Q: The target is a leucine-rich repeat protein kinase family protein from Abeliophyllum distichum, or possibly one domain of it: MEPQDWYRPLADVYSYGIVLMEILTRKKPTDDMFVGELTIRRWVFESFPDSIMDIVNVDVPRGEEENINARESCLKLLLGLALECTVDLPEERLDMEEVVVRLKKIKIEFLS

The starting design is a 79-residue minibinder: DPFDLPEVSADLERDDNGDPEITFELTSGDDVIILKFRADKNGEVSLIYVESNVDDKIVKKQIKKYLKHAEMAMIFFGN

How does it sit on the target?

A: Every complex here is a model, and every binding outcome is computed from such models, not measured. The binder's helix lays Met72, Ile75, Phe76 and Phe77 against a largely hydrophobic surface of the target's helices, while its Lys65 and His69 meet target Asp12. Along the binder's first strand, the backbones of Ala10 and Leu12 hydrogen-bond to target Glu22 and Arg26. This design is our first reference, meaning the best so far, on which each round builds.

Q: Begin with Leu5→Asn/His69→Phe. Binder Leu5, in a loop, has no lasting contact; His69 touches target Asp12, Ser15 and Tyr16 and hydrogen-bonds to that serine. Is the binder predicted to bind more or less avidly?

A: More avidly, it seems, and both changes enter the reference. Phe69 gives up the hydrogen bond but keeps those neighbours and adds target Met96. A nonpolar ring probably suits this patch, though this round cannot separate the two changes.

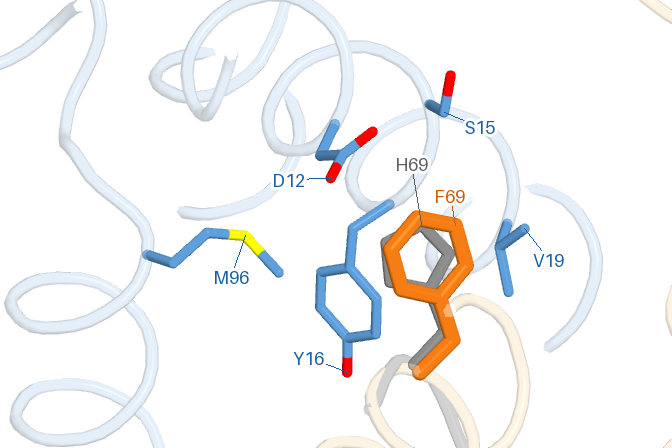
His69→Phe, with the old side chain gray, the new one orange, and target Asp12, Ser15, Tyr16, Val19 and Met96 blue. Each close-up shows one of several predicted models, with close polar atoms joined by dashes; the text counts only contacts that most of the models share.

Q: On the binder's helix, Phe76 nestles among target Val60, Pro61, Cys74, Leu78, Ile106, Lys107 and Phe110. What does Phe76→Leu do to predicted binding?

A: It weakens it. Leucine keeps target Leu78 and Lys107 and picks up Leu103 and Leu111, but loses the rest of the pocket. It is probably too small to replace the ring.

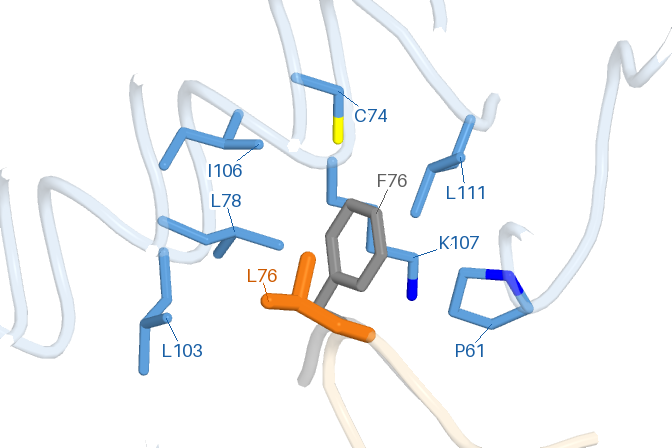
Phe76→Leu among target Pro61, Cys74, Leu78 and Lys107.

Q: Arg14, on the binder's first strand, only grazes target Pro61. If we make Arg14→Tyr, do we lose predicted affinity?

A: No, we gain it, and Tyr14 joins the reference. It rests against target Asp59 and hydrogen-bonds to its backbone, plausibly anchoring the strand to that loop. Binder Gly78 also gains a backbone hydrogen bond to target Lys107.

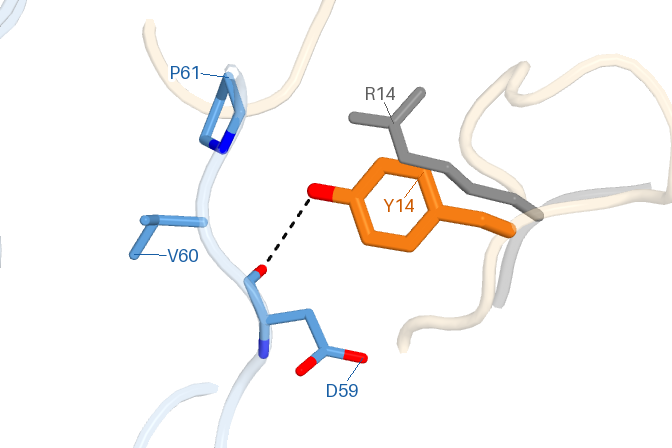
Arg14→Tyr beside target Asp59, Val60 and Pro61.

Q: Tell me plainly whether Tyr14→Ser, replacing that partner of target Asp59, helps or harms modelled binding.

A: Harms. Serine makes no lasting contact, and binder Gly78 loses its new bond. Serine has a hydroxyl too, but presumably cannot reach the loop.

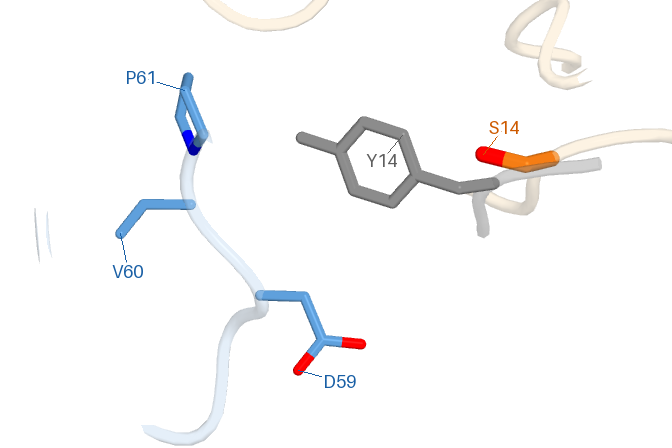
Tyr14→Ser beside target Asp59, Val60 and Pro61.

Q: Lys68, on the binder's helix, leans on target Met96. After Lys68→Arg, is binding expected to be more or less avid?

A: Apparently neither; it looks unchanged. Arginine trades that contact for a salt bridge with target Glu97, perhaps an even exchange. The reference keeps lysine.

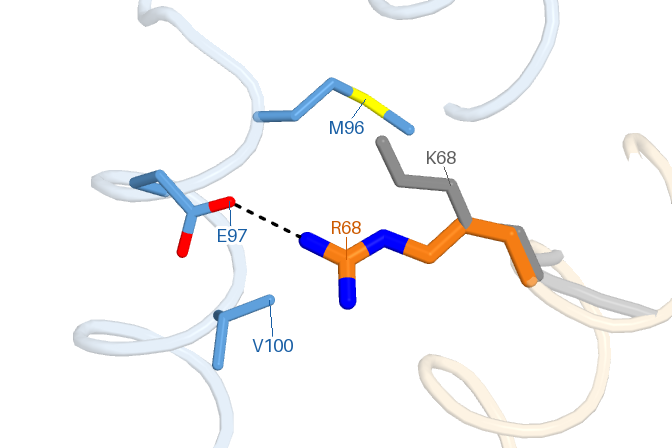
Lys68→Arg near target Met96, Glu97 and Val100.

Q: Ser9, on the binder's first strand, touches and hydrogen-bonds to target Lys28. What does Ser9→Leu do to binding?

A: Nothing notable; predicted binding holds steady. Leucine lies against the same lysine, where nonpolar contact may offset the lost bond. Serine stays.

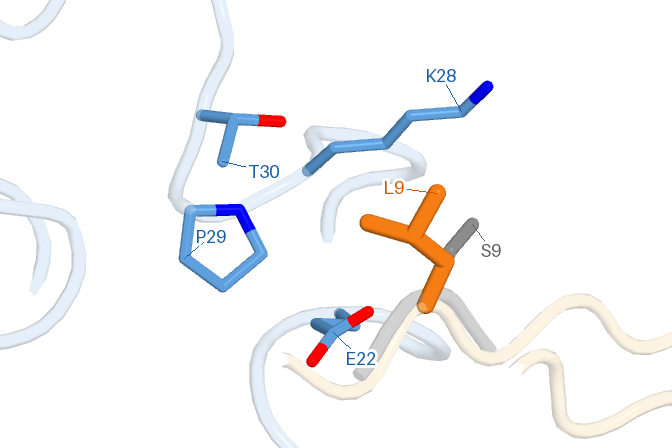
Ser9→Leu near target Glu22, Lys28, Pro29 and Thr30.

Q: Binder Ala10 and Leu12 touch target Glu22 and Ile23 respectively, and binder Lys65 forms a salt bridge with target Asp12. If we make Ala10→Leu/Leu12→Ile/Lys65→Glu, do we lose affinity?

A: Yes, predicted affinity falls sharply. The binder cannot be placed reliably, so there are no new contacts to read. Glutamate may repel target Asp12, and leucine may crowd the strand, but no single change can be blamed.

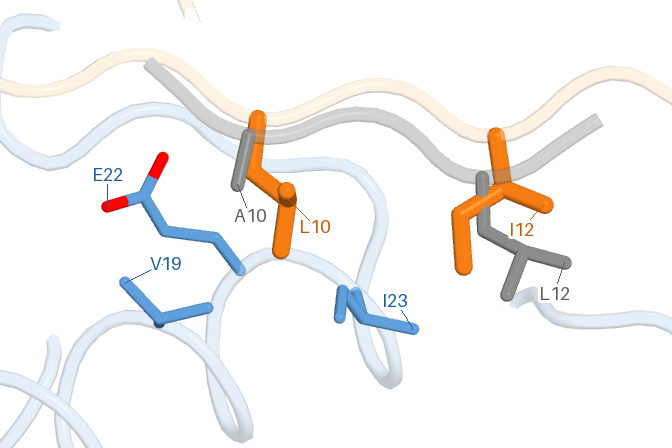
Ala10→Leu/Leu12→Ile laid onto the earlier design's pose, with target Val19, Glu22 and Ile23.

Q: Binder Leu12 and Phe77 both meet target Ile23, with the ring also reaching target Val58; Ile22, on the binder's second strand, just brushes target Ile23. Does Leu12→Glu/Ile22→Glu/Phe77→Met help or harm?

A: It harms predicted binding greatly, and no trustworthy arrangement emerges. Putting charges beside a hydrophobic side chain is a likely cost, though losing the ring may matter too.

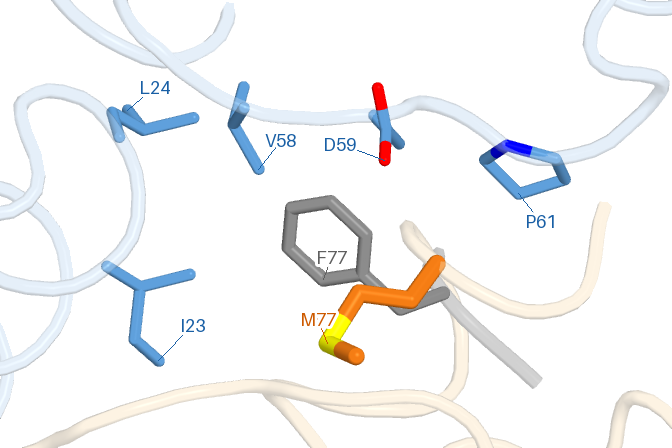
Phe77→Met laid onto the earlier design's pose, with target Ile23, Leu24 and Val58.

Q: Binder Lys68 touches target Met96; binder Phe69 spans target Asp12, Ser15, Tyr16, Val19 and Met96; binder Phe77 meets target Ile23 and Val58. After Lys68→Phe/Phe69→His/Phe77→Arg, does it bind more or less avidly?

A: Far less avidly, the prediction suggests, and in a different pose. Phe68 lies against target Leu103 and Lys104, His69 meets target Tyr16 and Met96, and Arg77 scarcely reaches target Ile23. Removing both original rings may unseat the helix, but the effects are entangled.

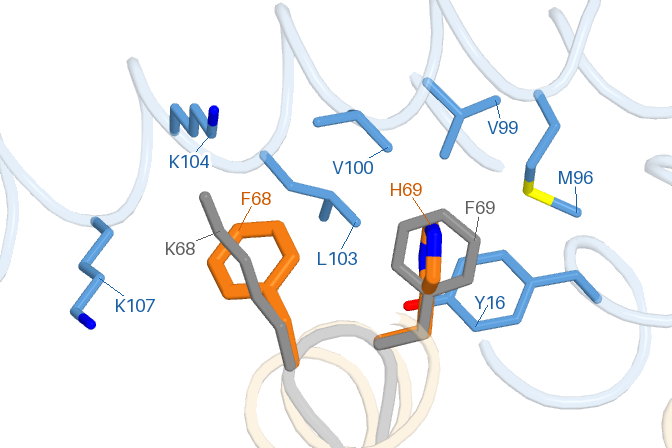
Lys68→Phe/Phe69→His, with the old binder laid onto the new pose, near target Tyr16, Met96, Leu103 and Lys104.

Q: What does Phe69→His alone do to binding, given that ring's spread from target Asp12 to Met96?

A: It weakens predicted binding. Histidine hydrogen-bonds to target Ser15 but otherwise rests only on target Tyr16, and binder Lys65 loses its salt bridge. Broad nonpolar coverage seems worth more here than the hydrogen bond, which supports a role for Phe69 in the first round's gain.

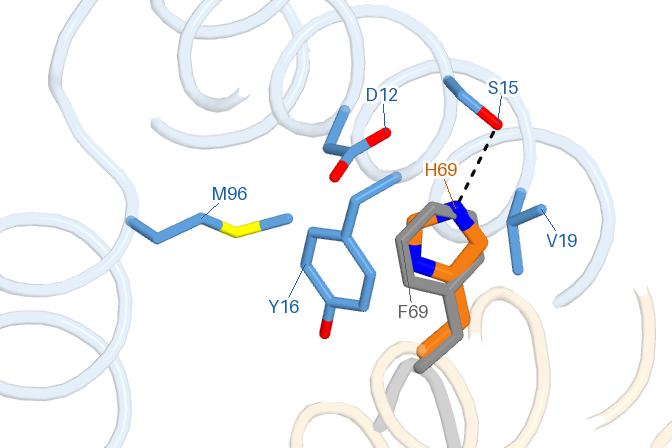
Phe69→His beside target Asp12, Ser15, Tyr16, Val19 and Met96.

Q: Binder Leu12 sits against target Ile23, its backbone bonded to target Arg26. If we make Leu12→Gln, do we lose affinity?

A: Yes, computed affinity drops steeply. The backbone bond survives, but the contact with target Ile23 goes, and binder Tyr14 lets go of target Asp59. A hydrophobic side chain here probably helps seat the strand.

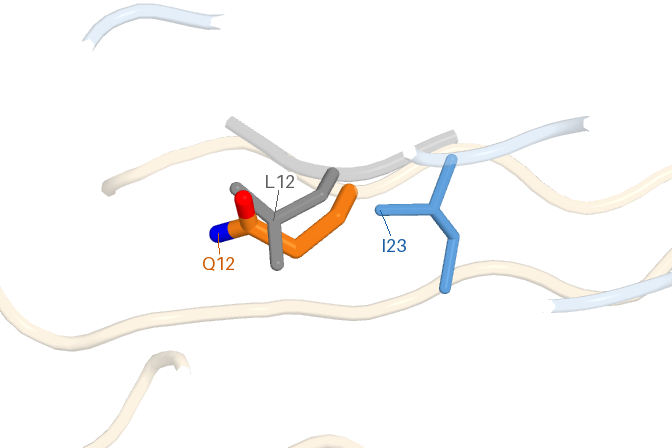
Leu12→Gln beside target Ile23.

Q: Binder Phe69 covers the patch around target Tyr16, and Ile75, on the same binder helix, touches target Val100, Leu103 and Lys104. Plainly, does Phe69→Tyr/Ile75→Pro help or harm modelled binding?

A: Harms, severely. Tyr69 hydrogen-bonds to the backbone of target Asp12 but loses target Val19 and Met96, while Pro75 touches only target Lys107. Proline lacks a backbone NH and may distort the helix, though either change could contribute.

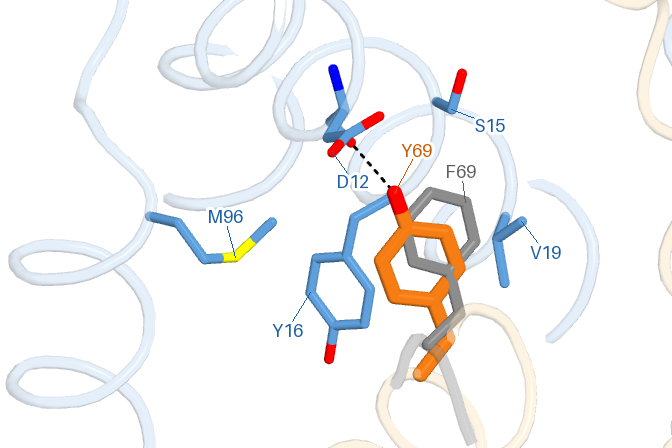
Phe69→Tyr beside target Asp12, Ser15, Tyr16, Val19 and Met96.

Q: Ile22→Phe/Phe69→Tyr/Ile75→Thr alters those same helix positions, plus the strand residue that brushes target Ile23. Is predicted binding more or less avid?

A: Much less avid, it seems. Phe22 settles against target Ile23, Tyr69 again bonds to target Asp12 and misses Val19, and Thr75 loses target Val100. Binder Tyr14 also leaves its loop. Extra bulk on the strand or extra polarity on the helix could be responsible.

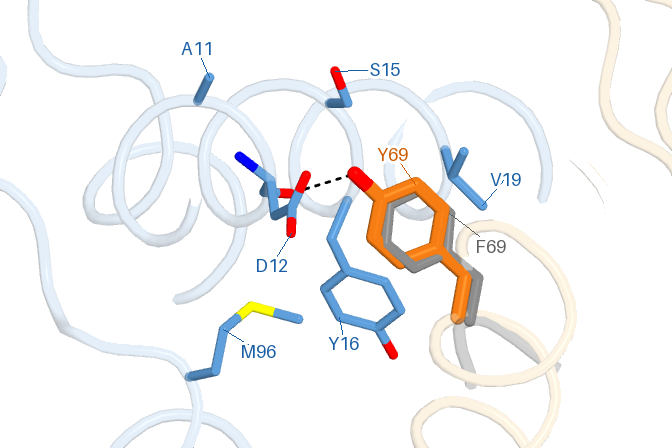
Phe69→Tyr with target Ala11, Asp12, Ser15, Tyr16, Val19 and Met96.

Q: Met72, on the binder's helix, fits among target Tyr16, Met96, Val99 and Val100. What does Met72→Phe do to binding?

A: It greatly weakens predicted binding. The ring keeps those neighbours except target Val99, but binder Phe69 loses target Met96 and the salt bridge from binder Lys65 breaks. A rigid ring probably cannot follow a space that flexible methionine fits.

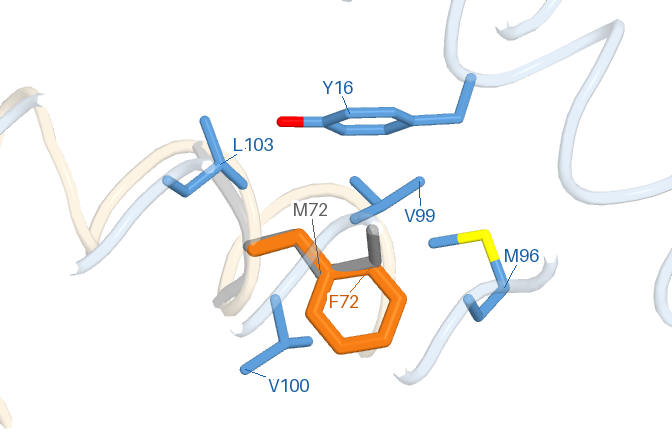
Met72→Phe among target Tyr16, Met96, Val99, Val100 and Leu103.

Q: Glu7, on the binder's first strand, skims target Thr30; binder Lys68 meets target Met96; binder Ile75 meets target Val100, Leu103 and Lys104. If we make Glu7→Ile/Lys68→Arg/Ile75→Leu, do we lose affinity?

A: No, predicted affinity is kept, though the reference stays as it is. Ile7 rests on target Thr30, and Arg68 and Leu75 retain their predecessors' partners. Leucine seems a reasonable stand-in for isoleucine here, at least in this combination.

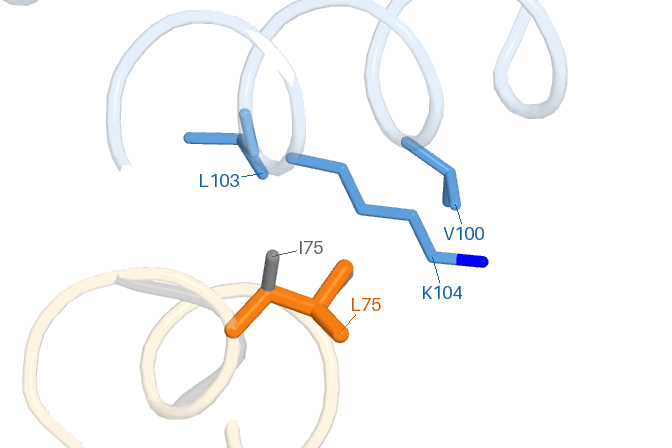
Ile75→Leu against target Val100, Leu103 and Lys104.

Q: Binder Leu12 covers target Ile23, and binder Phe76 fills the pocket around target Leu78. Tell me whether Leu12→Glu/Phe76→Trp helps or harms predicted binding.

A: Harms, by a wide margin. Glu12 hardly reaches target Ile23 or Arg26, and Trp76 stays in the pocket but loses target Val60 and Pro61. Given the glutamine result, glutamate could explain much of this, so tryptophan's own effect is unresolved.

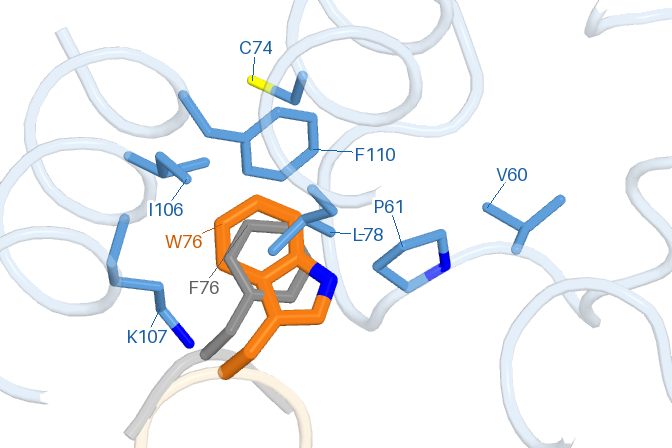
Phe76→Trp among target Val60, Pro61, Cys74, Leu78 and Phe110.

Q: Binder Phe69 spans target Asp12, Ser15, Tyr16, Val19 and Met96. After Phe69→Met, does the binder bind more or less avidly?

A: Less avidly, by prediction. Methionine keeps only target Ser15 and Tyr16, and binder Lys65 loses its salt bridge. Being nonpolar is apparently not enough; the broad, flat ring seems to matter as well.

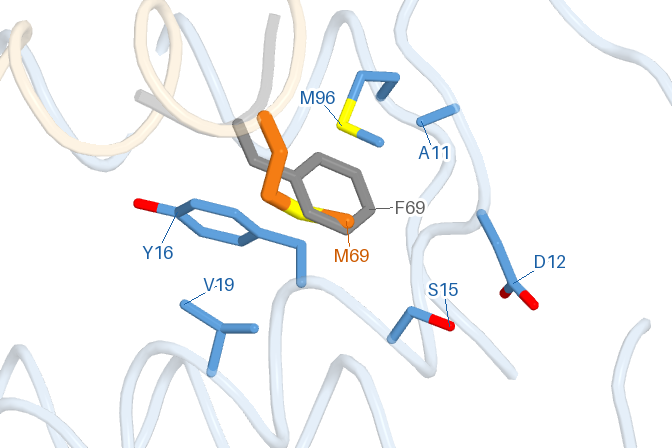
Phe69→Met beside target Asp12, Ser15, Tyr16, Val19 and Met96.

Q: With Tyr14 now in the reference, binder Phe76 still fills its pocket, its backbone bonded to target Lys107. What does Phe76→Leu do to binding here?

A: It weakens predicted binding, this time drastically. Leucine touches only target Leu78, Leu103 and Lys107, and binder Tyr14 loses its hydrogen bond. An underfilled pocket may loosen other parts of the interface.

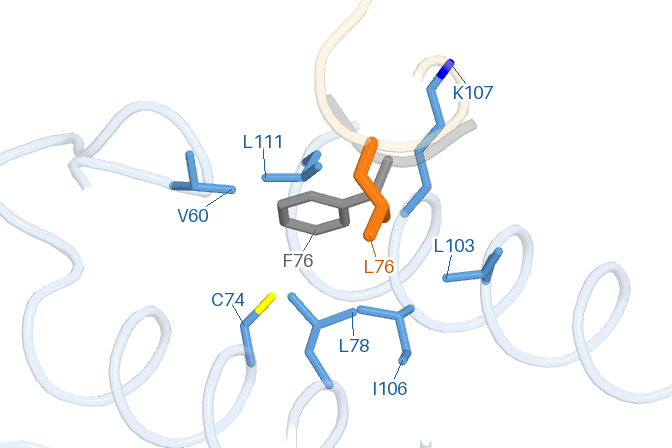
Phe76→Leu among target Val60, Cys74, Leu78, Leu103 and Lys107.

Q: Binder Phe3, in a loop, and Leu67, on the helix, have no lasting target contact; the backbone of binder Ala73 hydrogen-bonds to target Tyr16. If we make Phe3→Met/Leu67→Phe/Ala73→Thr, do we lose affinity?

A: No, predicted affinity rises, and all three enter the reference. Thr73 keeps the backbone bond and adds a side-chain hydrogen bond to target Tyr16. That is a plausible reason, but binder Met3 and Phe67, which still make no stable contact, could contribute in ways the contacts do not show.

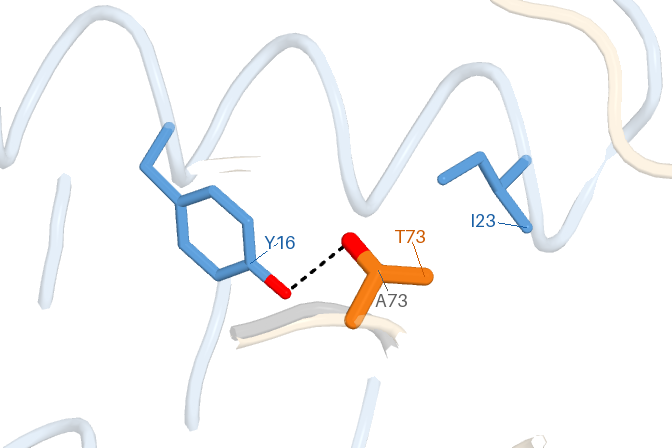
Ala73→Thr beside target Tyr16 and Ile23.

Q: Which design is best overall?

A: The one carrying Phe3→Met/Leu5→Asn/Arg14→Tyr/Leu67→Phe/His69→Phe/Ala73→Thr. It is predicted to bind far better than the start, with a confidently modelled interface.

Its sequence is: DPMDNPEVSADLEYDDNGDPEITFELTSGDDVIILKFRADKNGEVSLIYVESNVDDKIVKKQIKKYFKFAEMTMIFFGN

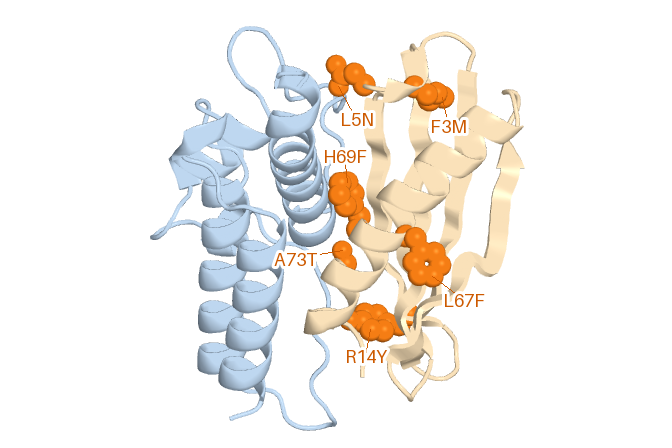
The whole final complex, with the target pale blue, the binder pale orange and side chains that differ from the start as orange spheres.

Q: So what does this target want from a binder?

A: The predictions favor a helix with closely fitted hydrophobic side chains. Binder position 76 prefers phenylalanine to leucine in the pocket around target Leu78 and Phe110. Position 69 prefers phenylalanine to histidine or methionine beside target Tyr16, while position 72 prefers methionine to phenylalanine. Isoleucine or leucine at 75, phenylalanine at 77, threonine at 73 and a lysine at 65 facing target Asp12 also look suitable, though these positions are only changed in combination.

On the binder's first strand, the predictions favor leucine at 12 against target Ile23 and tyrosine at 14 reaching the backbone of target Asp59. Binder positions 9 and 68 show some tolerance. They argue against polar side chains at 12, shrinking 14 or 76, and a rigid ring at 72. Less certainly, they discourage charges near target Ile23, an acid facing target Asp12, and proline in the helix.